Interviewer: The target is a copper chaperone from Actinomycetota.

Target sequence: MSEQTYTVTGMTCDHCVRSVTEEIGGIDGVTGVVVDLPTGKVTVRSGTALDVADVRGAVEEAGYELTA

Starting nanobody: EVQLLESGGGLVQPGGSLRLSCAASGFTLSKYATSWVRQAPGKGPEWVSGIGKGGSSDYYADSVQGRFTISRDNSKNTLYLQMNSLRAEDTAVYYCARDPFVIIRTEDGDYYYFSRGQGTLVTVSS

Backbone model:
Amino acid sequence: MSEQTYTVTGMTCDHCVRSVTEEIGGIDGVTGVVVDLPTGKVTVRSGTALDVADVRGAVEEAGYELTA
Amino acid sequence: EVQLLESGGGLVQPGGSLRLSCAASGFTLSKYATSWVRQAPGKGPEWVSGIGKGGSSDYYADSVQGRFTISRDNSKNTLYLQMNSLRAEDTAVYYCARDPFVIIRTEDGDYYYFSRGQGTLVTVSS
């Protein structure tokens, strides 16, 4: 089990960020996605460690930017 | 319609045990990864444990490792969480969720949860 926290910029409302959670949730192995809008932190829980490139791709597909 | 119904919560003394149940309807539980998430009063949600499709993987938070056991009964379409050696800090509302569970903390400090039941309260008090 793995848990990683990323910083995503551009998330300004809870309805707007459903797309980022859907894209990240579609990555193989992801079991949970927690978005903290006040801080821009996105915590991803998965059965195996995720490749940051896959997470970045999902965030960019949703229209946002992964900074950390 | 997809529904999850948690049960089995209650008042228990420290060191005691409880088994939580989550009855699923509207989908086949074994085809999805599912998890238990808890939220203590005044705190954010904490992922507790998860089980993968077909039951091949079990996951536990460090805080519950060795004390809690997740399991699934496919014939009853029901997920379980066996909680042993309970502590006061385990007091929370426990939710089951079909993975991926999605939680959004809004600017107002509210939490927005997807694909979960309404929760069952566990109180651990001496």

Designer: All structures and binding outcomes here are computed, not measured.

Interviewer: Numbering each chain sequentially, what does the binder replacement P to I at position 100 do?

Designer: It is predicted to be harmful. In the parent, meaning the best design so far, this CDR3 proline rests against target G25, V30 and T31. The variant has no reliable pose, so the cause is unclear.

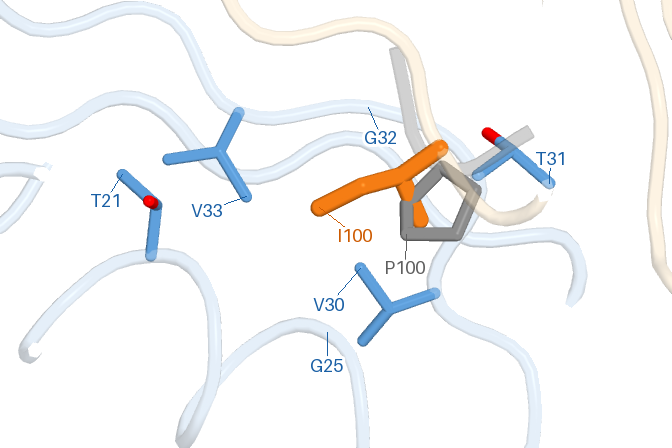
P to I at position 100 near target G25, V30 and T31, with the old side chain gray, the new orange and target residues blue. In every panel, a dashed line is a polar contact in that particular model; only those that persist from model to model count as bonds in the text.

Interviewer: What about K to D at position 31, A to F at 33 and F to L at 101?

Designer: That design is predicted to bind better and becomes the parent. In CDR1, position 31 still makes no steady contact, but the larger F33 reaches target T31. In CDR3, L101 loses the ring's packing on target T31 and G32 while keeping backbone hydrogen bonds to T31 and V33. No replacement can be credited alone.

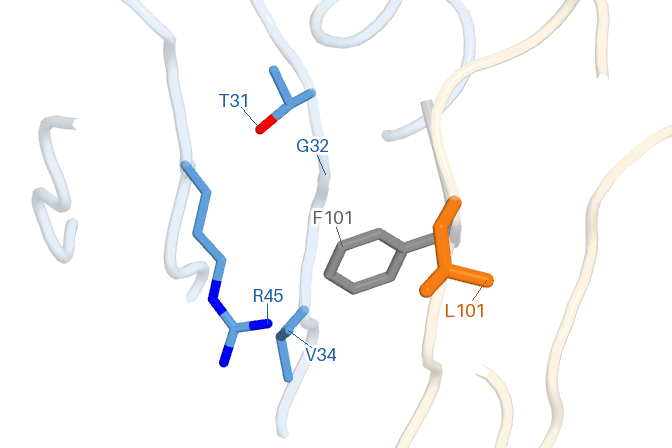
F to L at position 101, near target T31 and G32.

Interviewer: And K to R at position 53, in CDR2?

Designer: It is predicted to be harmless, with no gain, so the parent stays. Lysine has no steady contact, and arginine only grazes target G26.

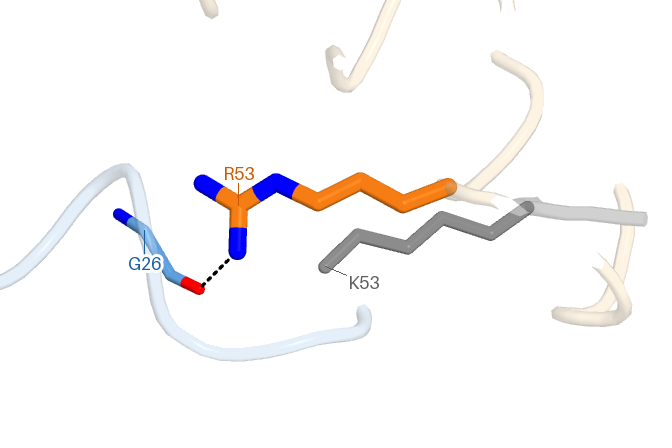
K to R at position 53, near target G26.

Interviewer: How do V to D at position 102 and R to F at 105 fare?

Designer: The variant is predicted to bind far worse. The parent's V102 touches target T21, while its R105 lies against target V34 and forms backbone hydrogen bonds with V35 and L37. The new pose is uncertain, but either replacement could disturb this stretch of CDR3.

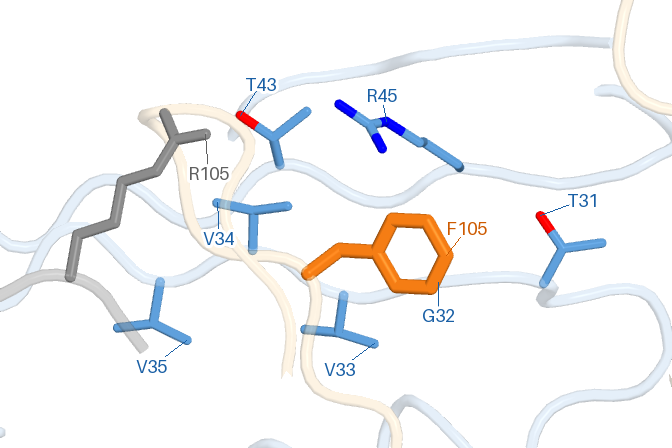
R to F at position 105, overlaid on the parent's pose near target V34 and V35.

Interviewer: Take F to I at position 33, Y to I at 59 and P to N at 100.

Designer: Together they are predicted to be very harmful. The parent's F33 meets target T31, its Y59 meets G47, and its P100 meets G25 and T31. Losing these rings may remove useful packing, though no dependable pose confirms it.

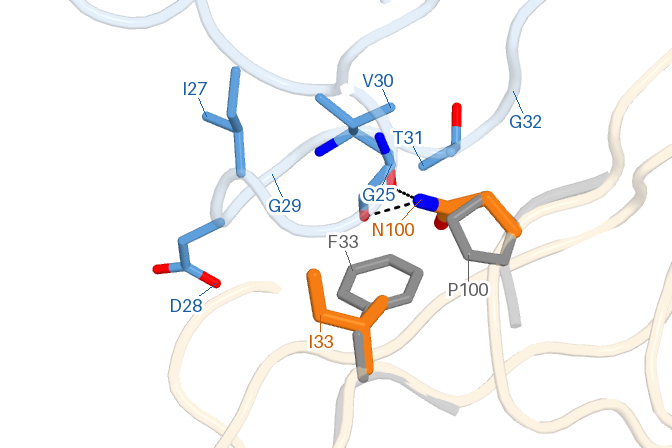
P to N at position 100 and F to I at 33, near target G25 and T31.

Interviewer: What does R to D at position 105 do alone?

Designer: This design is predicted to bind far worse, and cannot be placed reliably. Binder position 105 pairs with the target backbone on either side of D36, so an acid there probably meets repulsion.

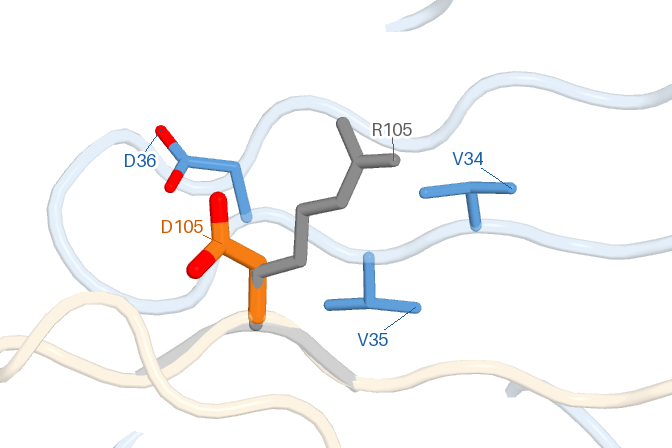
R to D at position 105, near target V34, V35 and D36.

Interviewer: Suppose P to I at position 100 comes with Y to E at 113.

Designer: The pair is predicted to be harmless, but is not kept. Binder I100 trades target G25 for V30, G32 and V33, retaining T31. Meanwhile, binder L101 loses its hydrogen bond to T31, and E113 only brushes target R18, where tyrosine packed. Gains and losses may cancel.

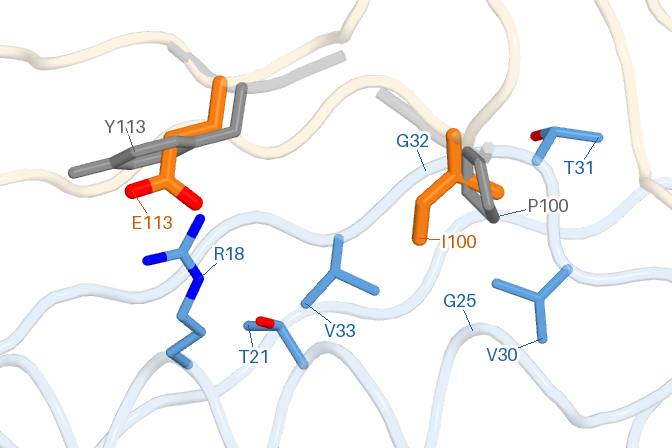
P to I at position 100 and Y to E at 113, near target R18, V30 and T31.

Interviewer: And F to H at position 33, P to L at 100 and Y to D at 113?

Designer: That combination is predicted to bind worse. It swaps the aromatics lying against target T31 and R18 for more polar residues and alters the contact near G25. Without a trustworthy pose, poorer packing is only a guess.

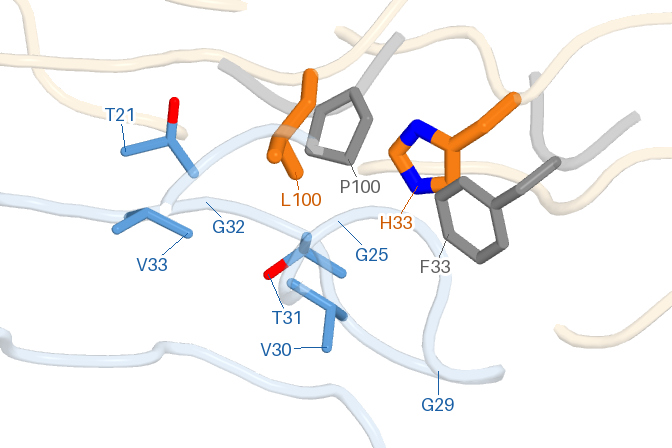
P to L at position 100 and F to H at 33, near target G25 and T31.

Interviewer: What comes of Y to Q at position 59, I to K at 104 and T to N at 106?

Designer: They are predicted to be very harmful. The original residues touch target G47, V17 and L37, respectively. More polar side chains may suit those nonpolar partners poorly, though the new contacts are unresolved.

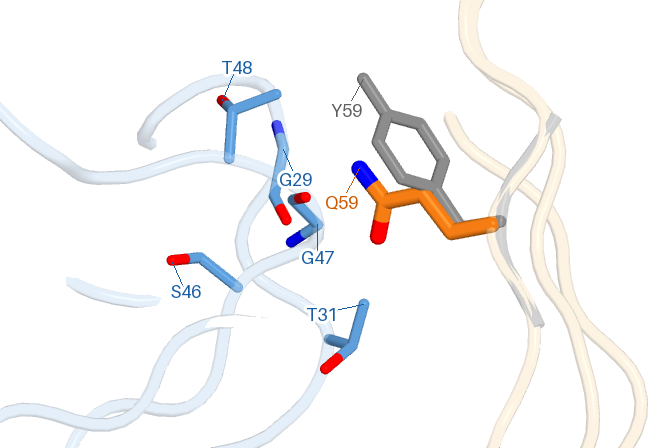
Y to Q at position 59, overlaid on the parent's pose near target T31 and G47.

Interviewer: How about Y to W at position 59, I to L at 104 and Y to T at 113?

Designer: The variant is predicted to bind worse. The parent's contacts with target G47, V17 and R18 give way to an uncertain pose. Shape may matter even in conservative replacements, or losing the ring at 113 may be enough.

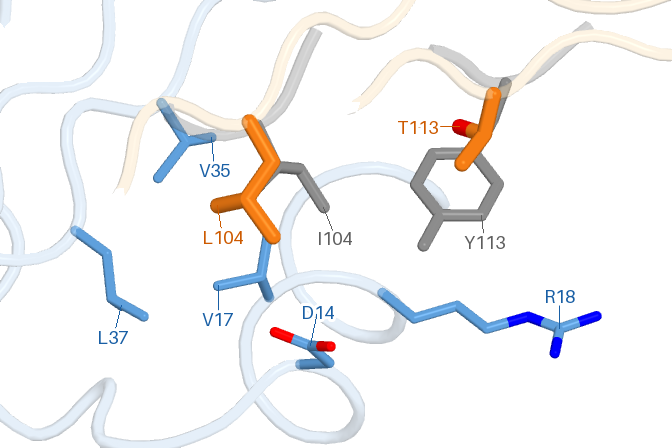
I to L at position 104 and Y to T at 113, near target V17 and R18.

Interviewer: And I to D at position 104 by itself?

Designer: It is predicted to be harmful. Aspartate still touches target V17, but offers it less hydrophobic surface and brings a negative charge close to target D14. Both plausibly contribute.

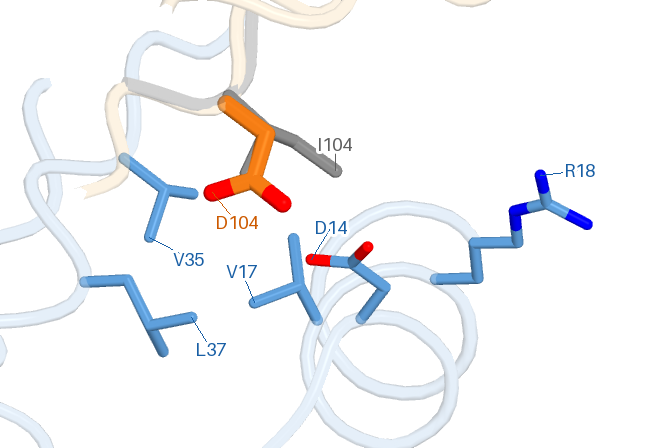
I to D at position 104, near target D14 and V17.

Interviewer: What happens with R to E at position 105?

Designer: The design is predicted to bind worse. Glutamate keeps the packing on target V34 and the backbone bonds to V35 and L37, but sits near acidic D36. As with aspartate, repulsion is the likely explanation.

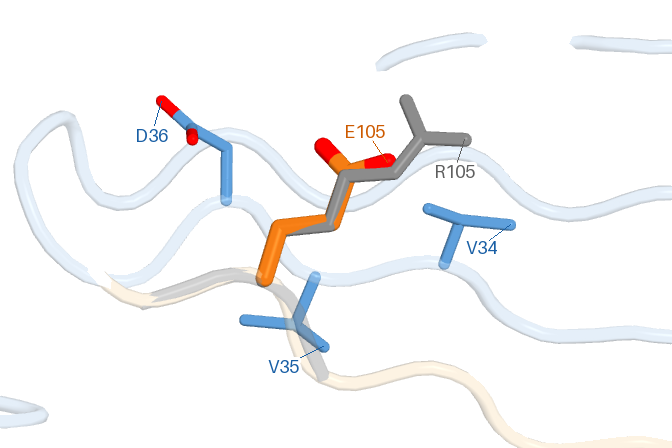
R to E at position 105, near target V34, V35 and D36.

Interviewer: Consider P to A at position 100 with L to F at 101.

Designer: This pair is predicted to be harmful, and yields no reliable pose. Alanine offers target G25 and T31 less surface than proline. Phenylalanine makes the same backbone bonds as leucine in the starting design, so its role here is unclear.

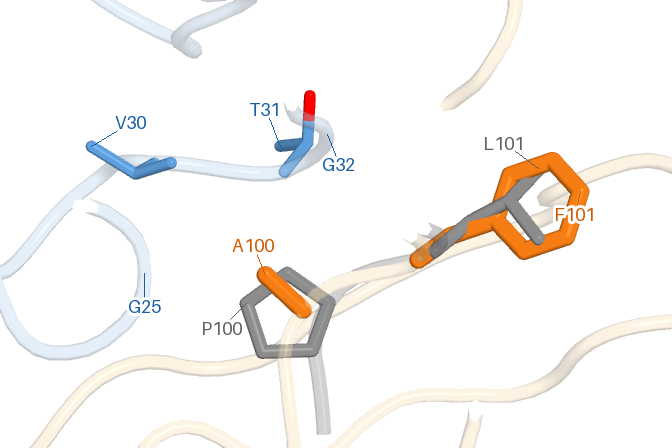
P to A at position 100 and L to F at 101, near target G25, T31 and G32.

Interviewer: What about P to I at position 100 with Y to R at 111?

Designer: This variant is predicted to bind better and becomes the parent. Binder R111 forms a salt bridge with target D14, which tyrosine hardly reached. Binder I100 again spreads along target V30 through V33. The gain comes although binder L101 loses its bond to target T31 and binder R105 nears positively charged target R45. The salt bridge is a plausible contributor, but no trial isolates it.

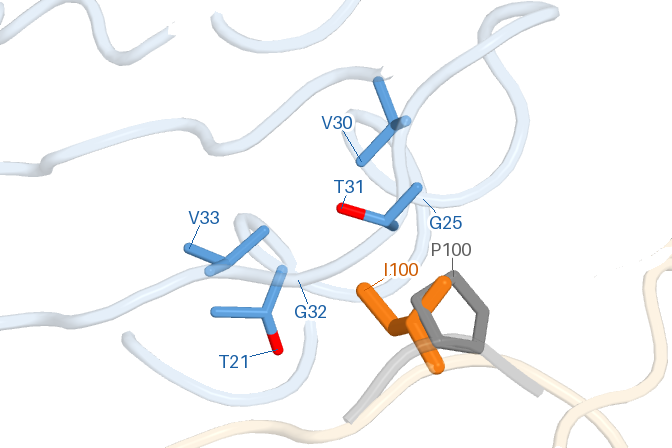
P to I at position 100, near target V30 through V33.

Interviewer: And G to Q at position 52?

Designer: It is predicted to be helpful and is carried forward. Glycine makes no steady contact, whereas glutamine extends from CDR2 to rest against target D28, probably widening the interface.

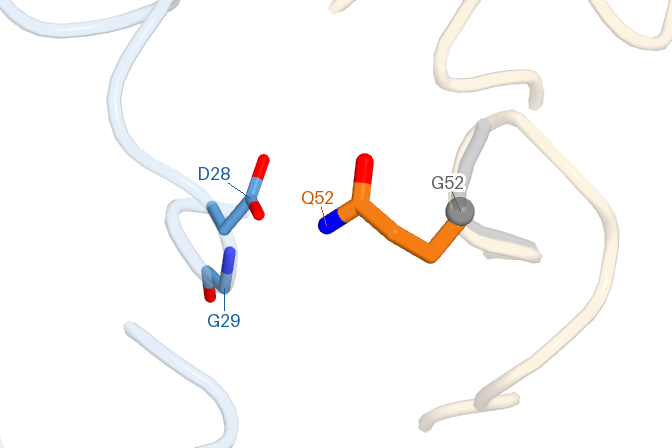
G to Q at position 52, near target D28 and G29.

Interviewer: How does K to R at position 53 fare on this parent?

Designer: The design is predicted to bind about as well, so lysine stays. Arginine turns a glancing contact with target D28 into a salt bridge, whose benefit may be offset by the cost of shedding water.

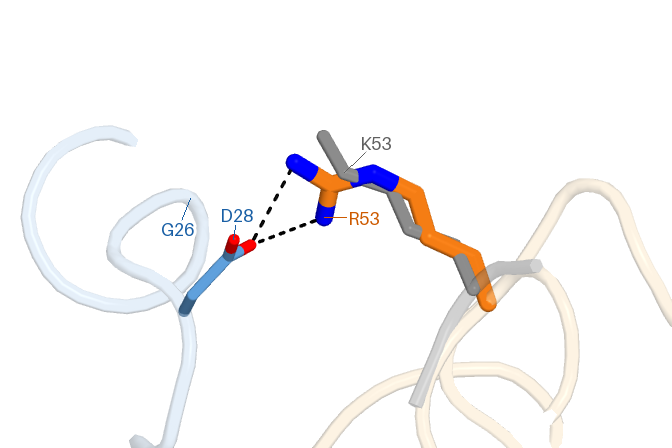
K to R at position 53, near target G26 and D28.

Interviewer: What does T to M at position 34 do?

Designer: This CDR1 replacement is predicted to be helpful and joins the parent. Neither residue steadily touches the target, so contacts do not explain the gain.

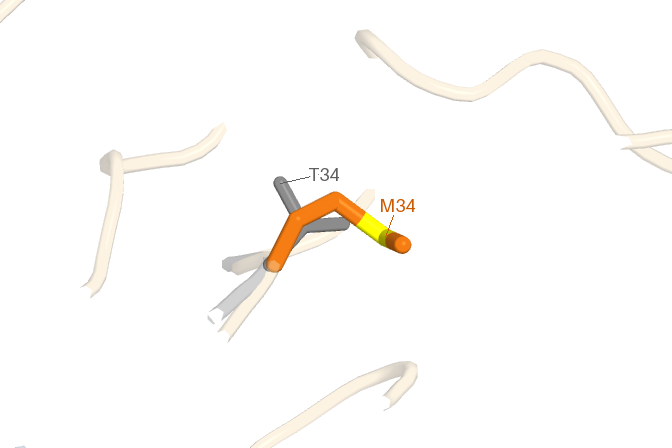
T to M at position 34, with no target residue close enough to draw.

Interviewer: Take Y to H at position 32, K to R at 53 and I to V at 103.

Designer: They are predicted to be harmless, and the parent stays. Binder position 32 makes no steady contact either way. Binder R53 adds a salt bridge to target D28 and a hydrogen bond to the G26 backbone. Valine preserves isoleucine's packing on target V34 and backbone bonds to V33 and V35, as suits another strand-favoring residue.

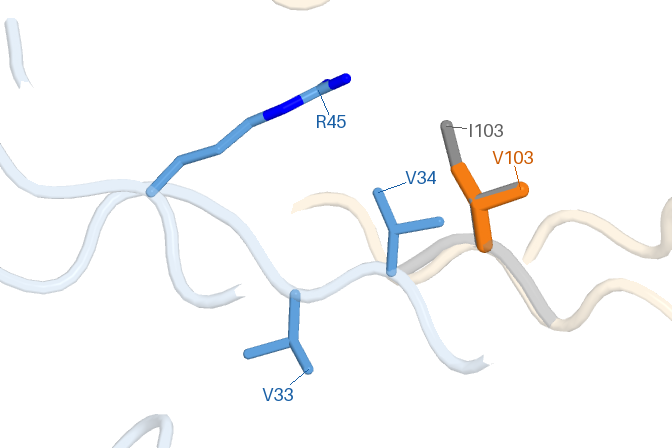
I to V at position 103, near target V33 and V34.

Interviewer: And F to W at position 33, Y to I at 59 and I to W at 104?

Designer: That design is predicted to bind far worse. The parent's F33 touches target T31, its Y59 spans G29, T31 and G47, and its I104 meets V17. The tryptophans may crowd the interface, or the tyrosine may be missed, but no pose is firm enough to tell.

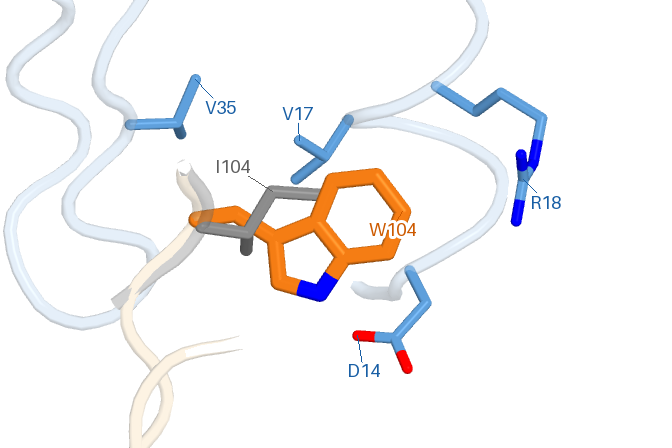
I to W at position 104, near target D14, V17 and R18.

Interviewer: Which design comes out best overall?

Designer: It carries D31, F33, M34, Q52, I100, L101 and R111, and is predicted to bind far better than the start, with a confidently modelled interface.

Its sequence: EVQLLESGGGLVQPGGSLRLSCAASGFTLSDYFMSWVRQAPGKGPEWVSGIQKGGSSDYYADSVQGRFTISRDNSKNTLYLQMNSLRAEDTAVYYCARDILVIIRTEDGDRYYFSRGQGTLVTVSS

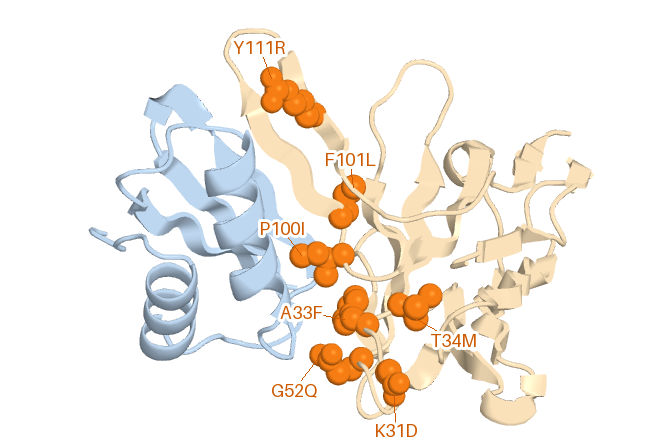
The final complex, with the target pale blue, the binder pale orange and side chains differing from the start as orange spheres.

Interviewer: What does this target want from a binder?

Designer: The predictions favor a CDR3 that pairs with a target strand, with binder positions 101, 103 and 105 making backbone bonds to target V33, V35 and L37. Around them, they favor nonpolar side chains: binder I100 along target V30 through G32, V102 on T21, isoleucine or valine at 103 on V34, and I104 on V17. I100 depends on context, being predicted harmful alone in the starting design.

They also favor aromatics at binder positions 33, 59 and 113, facing target T31, G47 and R18, and arginine at 111 facing D14, though that evidence comes from combined replacements. Binder Q52 and M34 are each predicted to help alone, while R53 adds nothing evident. The predictions argue against acids at binder 104 and 105, near target D14 and D36, and suggest caution in replacing several packing residues at once.